Biochemist: The target is a dual specificity phosphatase catalytic domain-containing protein from Neopterygii, possibly just one domain: MGNGVNKVLPGLYLGNFKDARDREQLARHNITHILSIHDSAAPLLQEMTYLCIPAADLPTQNLTQYFKESISFMHESRLKGEGCLVHCTGHG

The starting binder is a nanobody: QVQLQESGGGLVQAGGSLRLSCVASGRTISEFLVVWFRQAPGKERKFVAAILEEETGAAESVKGRFTISRDNAKNTVHLQMNSLKPEDTAVYYCHSIDFPRGKHYWGKGTQVTVSS

This is the structural model for those sequences.
């Protein structure tokens, strides 16, 4: 991963933890949704809409639910012409 | 546990083509966001191309030359690289994000060298 976010699909950005805190960069890309995949994932910026997926995996969790939620979440911002940032700093 | 293995790299003349493969073992990757990155010596990894379900994207520097695709029957993602240039020389890495499990994986990389 390089410096700054990468536009991987229309309206979908991939970045790191620093990118997820960078208000100027987030605003520049019209990012309104953050999908955080992190063992301590939690909402950070008040103006953003979050979906937090804990990286500390549970052996028995229902994984179909997370996939559907993630896809829906990413599409929510993209359907509005806004951006979604996905960042992955968890373990597993 | 998912393991990713890249293959298909090598030495090729400028203007040539290569097809990279990222084969997953352990689990089906049909629901994963799969991303190719590349890293030239002494530089940071850079985004190359991505696929989520059937939707694809590519970095501007490779649009029209590289095509990402998925073969779910073989649990494999491919990167077709055409019209290769010396600046495409790098180690290419497969990175996948398993949203259902909140996990992500990196392969060990495959070397691509494009001679002028």
């Amino acid at each position: 991963m390089g410096n700054g976010v990468n536009k991987v699909l229309p309206g979908l950005y991939l970045g790191n933890f620093k990118d997820a805190r960078d208000r100027e960069q987030l605003a520049r890309h019209n990012i309104t949704h953050i999908l955080s995949i992190h063992d301590s994932a939690a909402p950070l910026l008040q103006e953003m809409t979050y979906l937090c997926i804990p990286a500390a995996d549970l052996p028995t969790q229902n994984l179909t639910q997370y996939f559907k939620e993630s896809i829906s979440f990413m599409h929510e911002s993209r359907l509005k012409g806004e951006g979604c940032l996905v960042h992955c700093t968890g373990h597993g | 546990q998912v393991q990713l293995q890249e293959s298909g790299g090598g030495l090729v003349q400028a203007g040539g083509s290569l097809r990279l493969s990222c084969v997953a073992s352990g689990r089906t990757i049909s629901e994963f966001l799969v991303v190719w990155f590349r890293q030239a010596p002494g530089k940071e990894r850079k985004f190359v191309a991505a696929i989520l379900e059937e939707e694809t994207g590519a970095a501007e520097s490779v649009k029209g030359r590289f095509t990402i695709s998925r073969d779910n029957a073989k649990n494999t993602v491919h990167l077709q690289m055409n019209s290769l240039k010396p600046e495409d020389t790098a180690v290419y890495y497969c990175h996948s994000i398993d949203f259902p499990r909140g996990k992500h994986y990196w392969g060990k990389g495959t070397q691509v060298t494009v001679s002028s």

Where do they meet?

Structural biologist: On a largely hydrophobic target surface, formed by strand residues such as V8, L9 and L14 and helix residues such as F67, I71 and M74. The target's D57 and R78 add charge. Numbering runs sequentially along each chain, without an antibody scheme. All structures and outcomes here are computed, reflecting predicted interface quality with no experimental support.

Biochemist: The first trial is E55Y, in CDR2. The binder's glutamate rests against target L9 and forms a salt bridge with R78. Is the binder improved by this replacement?

Structural biologist: It appears not; predicted binding worsens sharply. The variant cannot be placed on the target with confidence. Losing the negative charge opposite R78 is the likely cause.

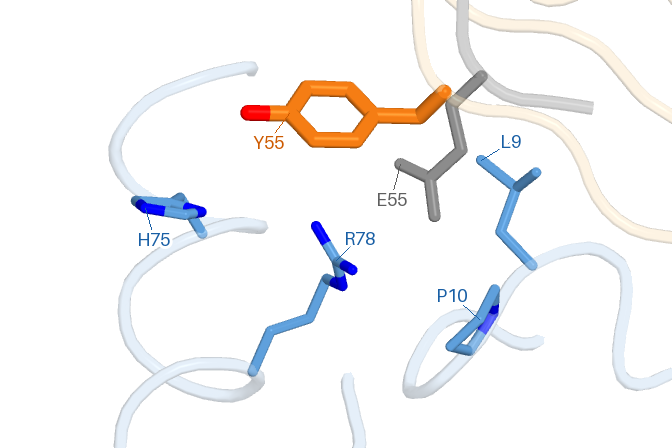
E55Y, with the old side chain in gray, the new one in orange, and target L9, P10, H75 and R78 in blue. Throughout, dashed lines are the polar contacts of just the one model drawn; the text goes by what most predictions agree on, which may be fewer bonds.

Biochemist: G102, in CDR3, only grazes target I37, I53, P54 and A55. True or false: G102I strengthens binding.

Structural biologist: False; modelled binding gets weaker. Isoleucine contacts target I37, I53, A55 and L58, but binder E44 loses its hydrogen bond to the backbone of target N3. The added bulk may shift the nanobody.

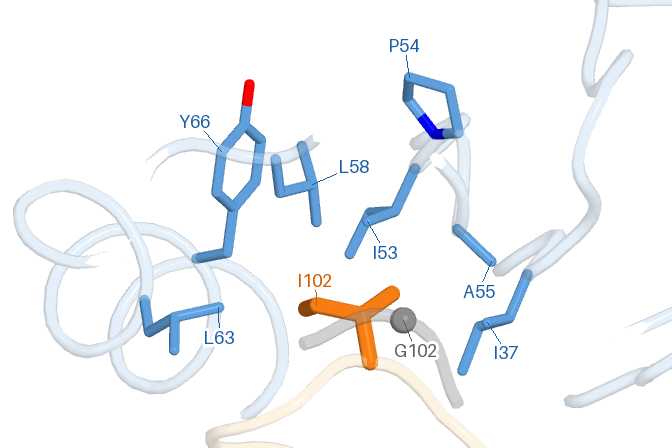
G102I among target I37, I53, A55 and L58.

Biochemist: F99, in CDR3, nestles among target L35, I37, F67, S70, M74 and V86. Is F99W harmful or helpful?

Structural biologist: Harmful, the prediction suggests. Tryptophan gains target I71 but gives up L35 and V86, and binder E53 leaves target F67. The larger ring probably sits less deeply in this pocket.

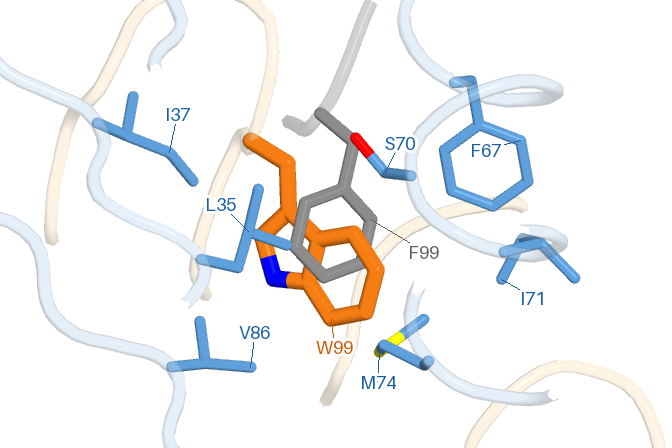
F99W with target L35, F67, I71, M74 and V86.

Biochemist: R101, also in CDR3, lies against target L63. Does R101T strengthen binding?

Structural biologist: No, predicted binding weakens. Threonine merely brushes target I37 and A55, and binder E44 loses its bond to the backbone of target N3. A short, branched side chain seems unable to reach L63.

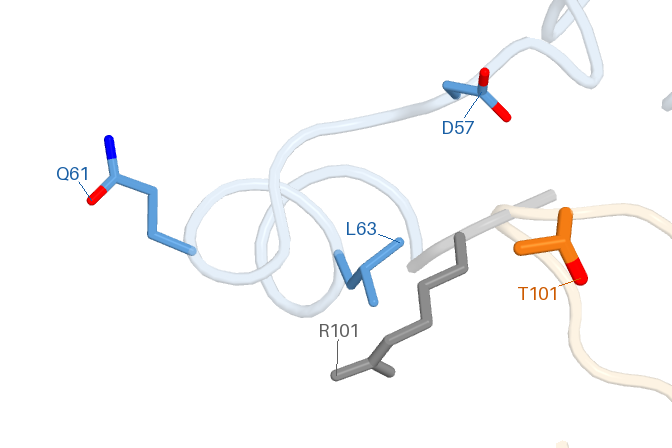
R101T near target D57, Q61 and L63.

Biochemist: L52, in CDR2, contacts target L9 and I71. Does L52G leave binding intact?

Structural biologist: No, it is predicted to impair binding severely, and no reliable arrangement of the complex emerges. Glycine presumably leaves a hole where leucine links a target strand and helix.

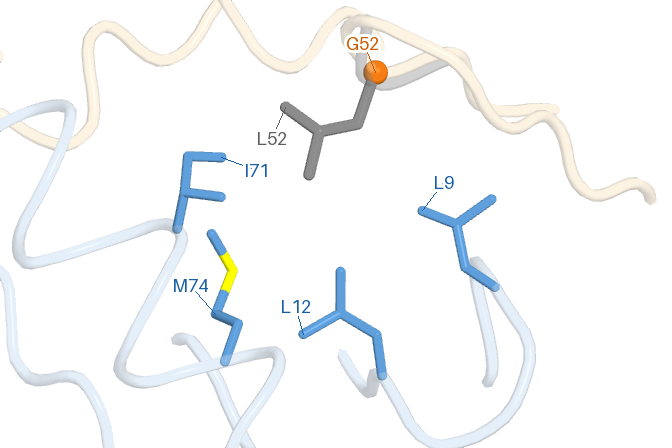
L52G, laid onto the earlier design's pose, with target L9, L12, I71 and M74.

Biochemist: In CDR2, G57 skims target V8 and L9; in CDR3, H104 rests on target C88. Is the binder improved by G57N+H104D?

Structural biologist: It appears so in the prediction, and this becomes the working design. N57 hydrogen-bonds to the backbone of target V8 and contacts L9, while D104 only grazes target C88, G90 and H91. This trial alone cannot assign the credit to either replacement.

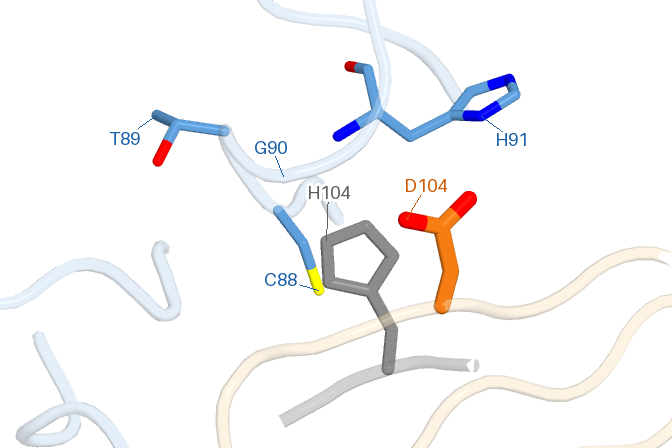
H104D beside target C88, T89, G90 and H91.

Biochemist: In that working design, K103 of CDR3 has no stable target partner. True or false: K103R strengthens binding.

Structural biologist: True, predicted binding improves, and the replacement is kept. Arginine forms a salt bridge with target D57, and binder L52 gains target M74. Arginine's longer reach and broader charged group may engage the aspartate more readily.

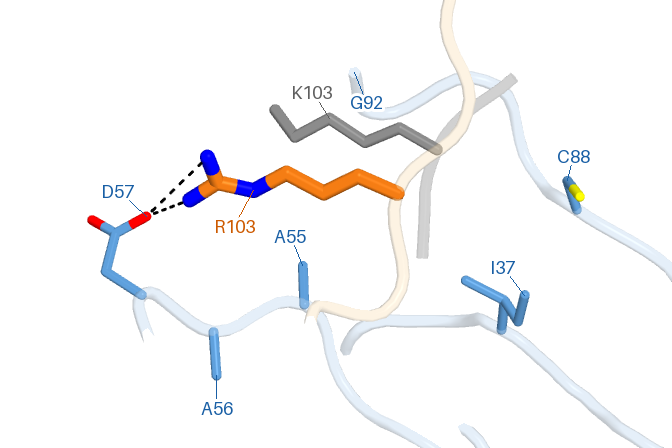
K103R with target A55, A56 and D57.

Biochemist: Binder E55 still touches target L9 and pairs with R78. Is E55F harmful or helpful?

Structural biologist: Very harmful, by the prediction. Phenylalanine keeps L9 but loses the salt bridge. Binder D104 gains target G90, while binder E31, F37 and E53 each lose an interaction. Both aromatic replacements point to a need for the charge.

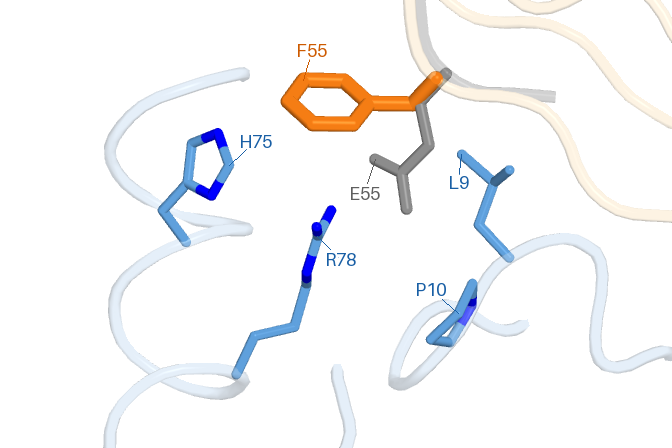
E55F beside target L9, P10, H75 and R78.

Biochemist: Binder R103 has its salt bridge to target D57. Does R103I strengthen binding?

Structural biologist: No, computed binding gets much weaker. Isoleucine only skims target A55, and binder R101 loses its backbone hydrogen bond with target A56. The charge pair probably helps hold CDR3 against this target loop.

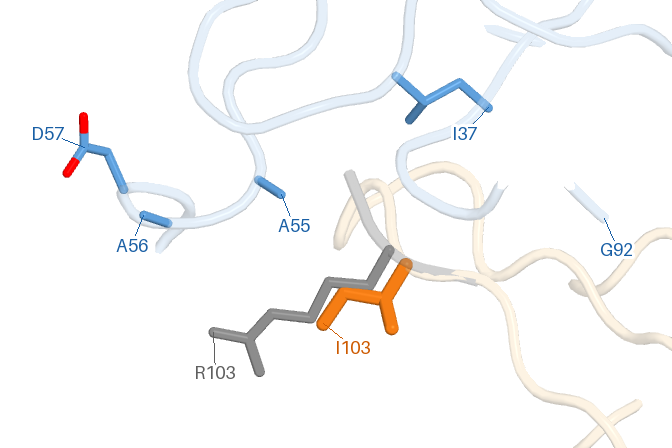
R103I near target A55, A56 and D57.

Biochemist: P100, in CDR3, sits against target L63, Y66 and F67. Does P100G leave binding intact?

Structural biologist: Yes, and predicted binding improves, so it joins the working design. The contacts don't explain this. Glycine just brushes L63 and Y66, while binder L52, F99 and R101 lose interactions with target F67, I37 and L58, respectively. Perhaps removing proline's constraint lets the loop relax.

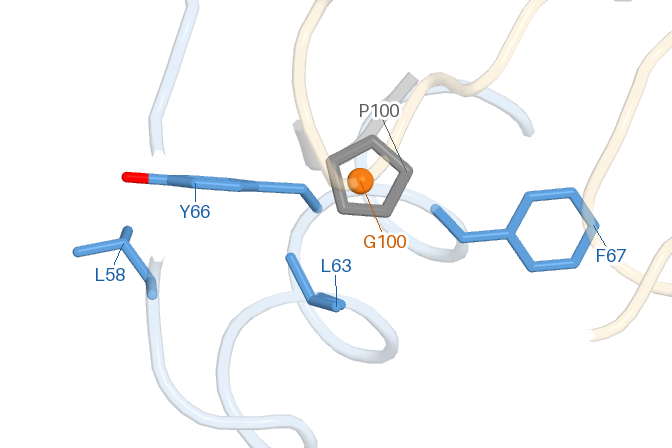
P100G with target L58, L63, Y66 and F67.

Biochemist: E31, in CDR1, hydrogen-bonds to target T64 and leans on F67. Is the binder improved by E31V?

Structural biologist: It appears not; modelled binding worsens. Valine makes no lasting contact. Binder F99 regains target I37, but binder R27 and E53 lose target L63 and I71. Valine is probably too short, and its side chain cannot hydrogen-bond.

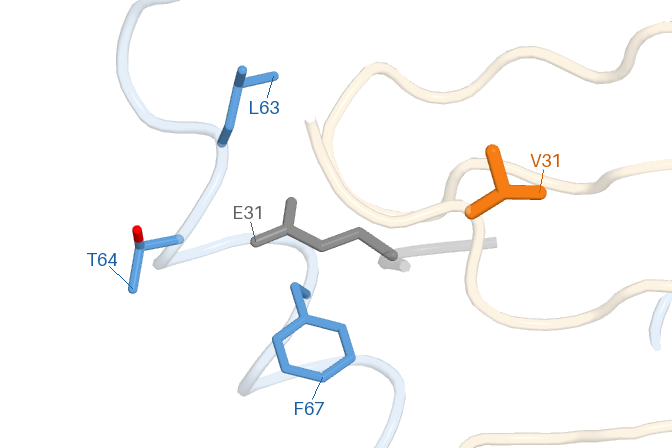
E31V near target L63, T64 and F67.

Biochemist: Binder L52 now touches target L9, I71 and M74. True or false: L52M strengthens binding.

Structural biologist: False; binding is predicted to weaken. Methionine keeps those partners and adds target L12, but binder E31 loses its bond to target T64. Leucine's compact, branched shape may fit better than a longer, flexible chain.

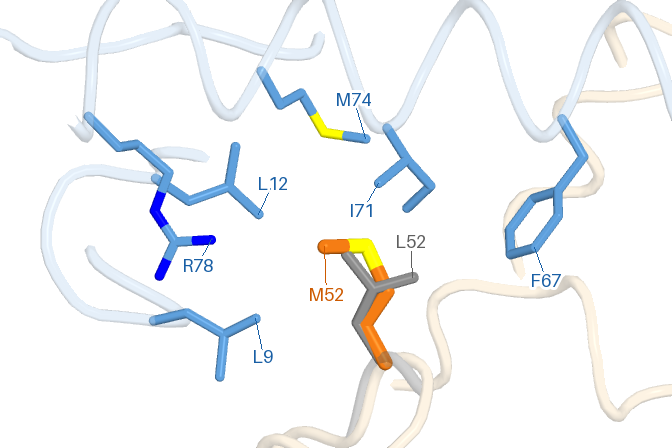
L52M among target L9, L12, I71 and M74.

Biochemist: Binder N57 bonds to the backbone of target V8 and touches L9. Is reverting it, N57G, harmful or helpful?

Structural biologist: Neither, apparently; predicted binding is about the same, and N57 stays. The hydrogen bond goes, as does binder V35's contact with target V8, while binder E44 gains target G2. This suggests that H104D supplies most of the earlier pair's benefit.

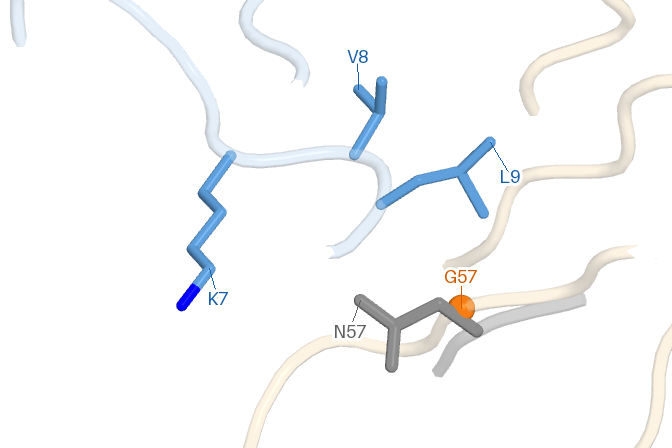
N57G beside target K7, V8 and L9.

Biochemist: V35, in CDR1, contacts target V8. Binder R101 touches target L63 and shares a backbone hydrogen bond with A56. Does V35L+R101F strengthen binding?

Structural biologist: No, expected binding gets weaker. Those interactions survive, with the leucine adding target L14 and the phenylalanine resting on A56. Binder F99 trades target V86 for I37, which may mean poorer seating, but neither replacement can be blamed individually.

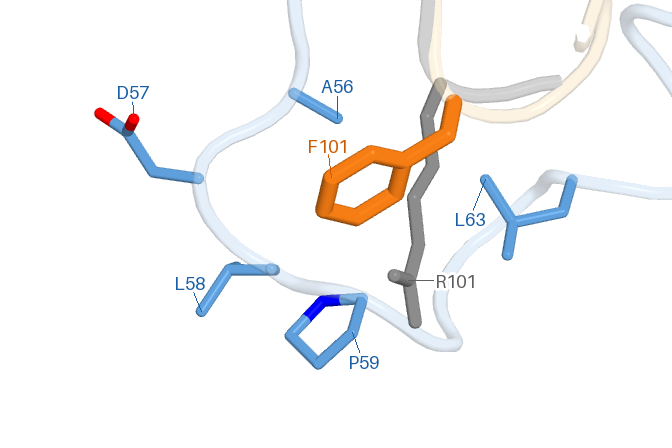
R101F with target A56, D57, L58 and L63.

Biochemist: Binder G102 lightly touches target I37, H38, I53, P54 and A55. Does G102P leave binding intact?

Structural biologist: No, it impairs predicted binding. Proline meets target I37, I53 and Y66, but the hydrogen bonds to target T64 and A56 disappear. As with isoleucine, filling this space seems to disturb interactions elsewhere.

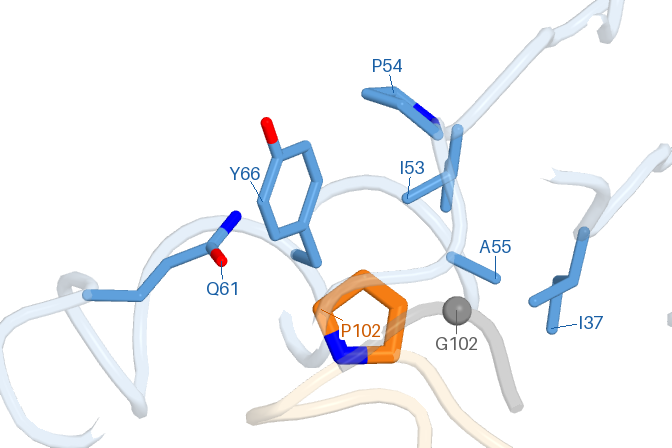
G102P among target I37, I53, A55 and Y66.

Biochemist: I97, in CDR3, lies against target L14 and C88. Is the binder improved by I97Y?

Structural biologist: It appears not; computed binding worsens. Tyrosine retains both and adds target I37 and V86, so the contacts offer no explanation. Burying a bulky ring with a polar hydroxyl may be costly.

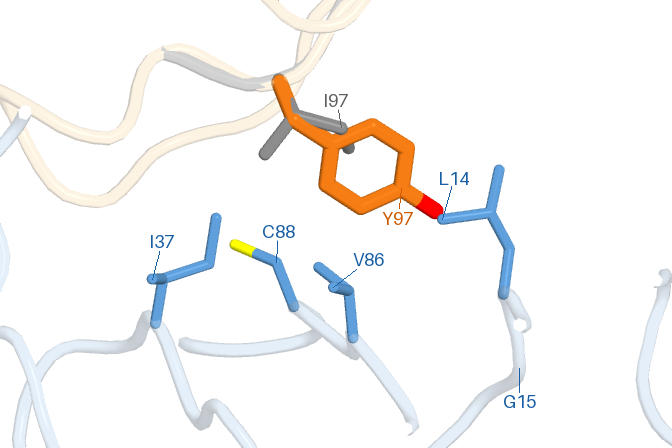
I97Y with target L14, I37, V86 and C88.

Biochemist: Binder N57 engages target L9 and the V8 backbone; binder R101 engages target L63 and the A56 backbone. True or false: N57F+R101A strengthens binding.

Structural biologist: False; modelled binding declines. Phenylalanine spreads over target K7 through P10 without the hydrogen bond. Alanine keeps the A56 bond but loses L63, and binder E31's bond to target T64 goes too. Shortening residue 101 could be responsible, echoing R101T, though this pair doesn't isolate it.

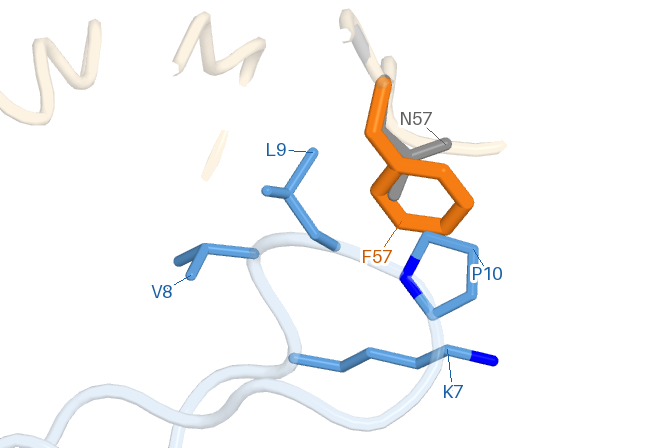
N57F beside target K7, V8, L9 and P10.

Biochemist: In the working design, D104 rests on target C88. Is D104S harmful or helpful?

Structural biologist: Neither, according to the prediction, so D104 stays. Serine also contacts C88, while binder F99 swaps target V86 for I37. The negative charge seems dispensable; being smaller than histidine may be what counts.

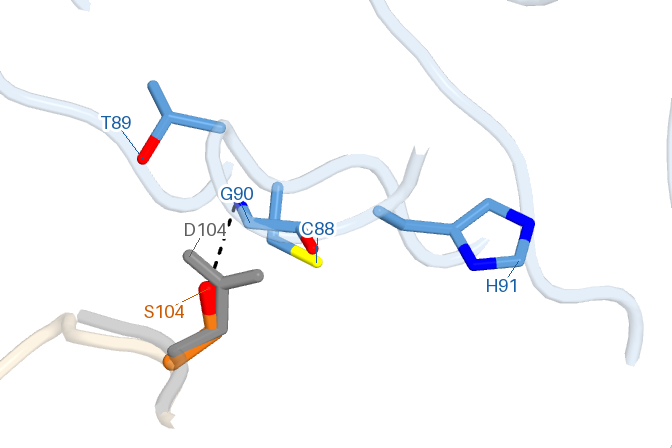
D104S near target C88, T89, G90 and H91.

Biochemist: Binder E31 bonds to target T64 and touches F67. Does E31H strengthen binding?

Structural biologist: No, predicted binding gets weaker. Histidine keeps F67 but not the hydrogen bond, and binder R27 and E53 lose target L63 and I71. Valine shares these losses, suggesting that the T64 bond helps position this side of the interface.

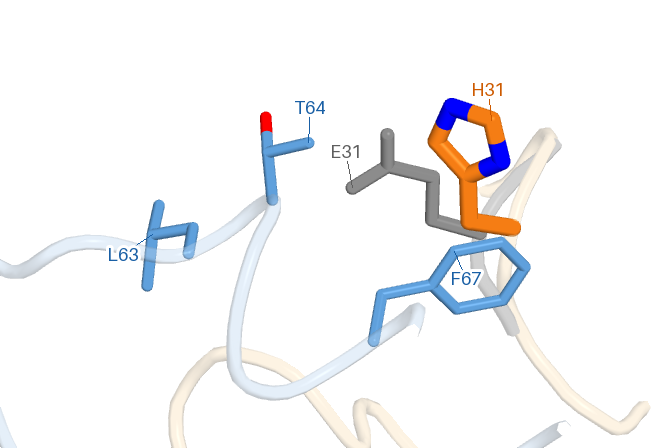
E31H with target L63, T64 and F67.

Biochemist: Which design comes out best overall?

Structural biologist: The one carrying G57N+P100G+K103R+H104D. It is predicted to bind far better than the start, with a confidently modelled interface.

Its sequence is: QVQLQESGGGLVQAGGSLRLSCVASGRTISEFLVVWFRQAPGKERKFVAAILEEETNAAESVKGRFTISRDNAKNTVHLQMNSLKPEDTAVYYCHSIDFGRGRDYWGKGTQVTVSS

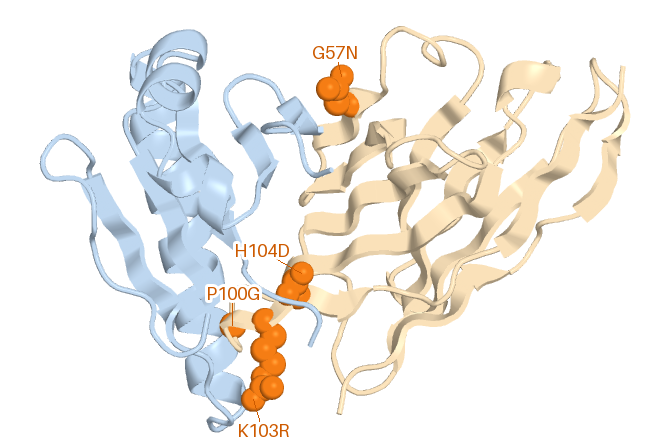
The whole final complex, with the target pale blue, the binder pale orange and the side chains that differ from the start as orange spheres.

Biochemist: So what does this target want from a binder?

Structural biologist: The predictions favor a closely fitted hydrophobic core: binder F99 among target L35, F67, M74 and V86, binder L52 against target L9, I71 and M74, and binder I97 on target L14 and C88. Framework residues F37 and F47 extend that surface, though no trial tests them.

Around the core, they favor specific polar partners: binder E55 for target R78, and binder E31 for target T64. Arginine is preferred at binder position 103, probably for target D57, although that salt bridge is not among the final model's steady contacts. Within CDR3, they also favor keeping R101, with glycine on either side, and a small polar residue at 104. Binder position 57 accepts asparagine or glycine.

They disfavor replacing the charges at 55 and 103 with hydrophobic groups, stripping the side chain from 52, and enlarging 52, 97, 99 or 102. Several larger side chains touch more of this target and still give weaker predicted binding.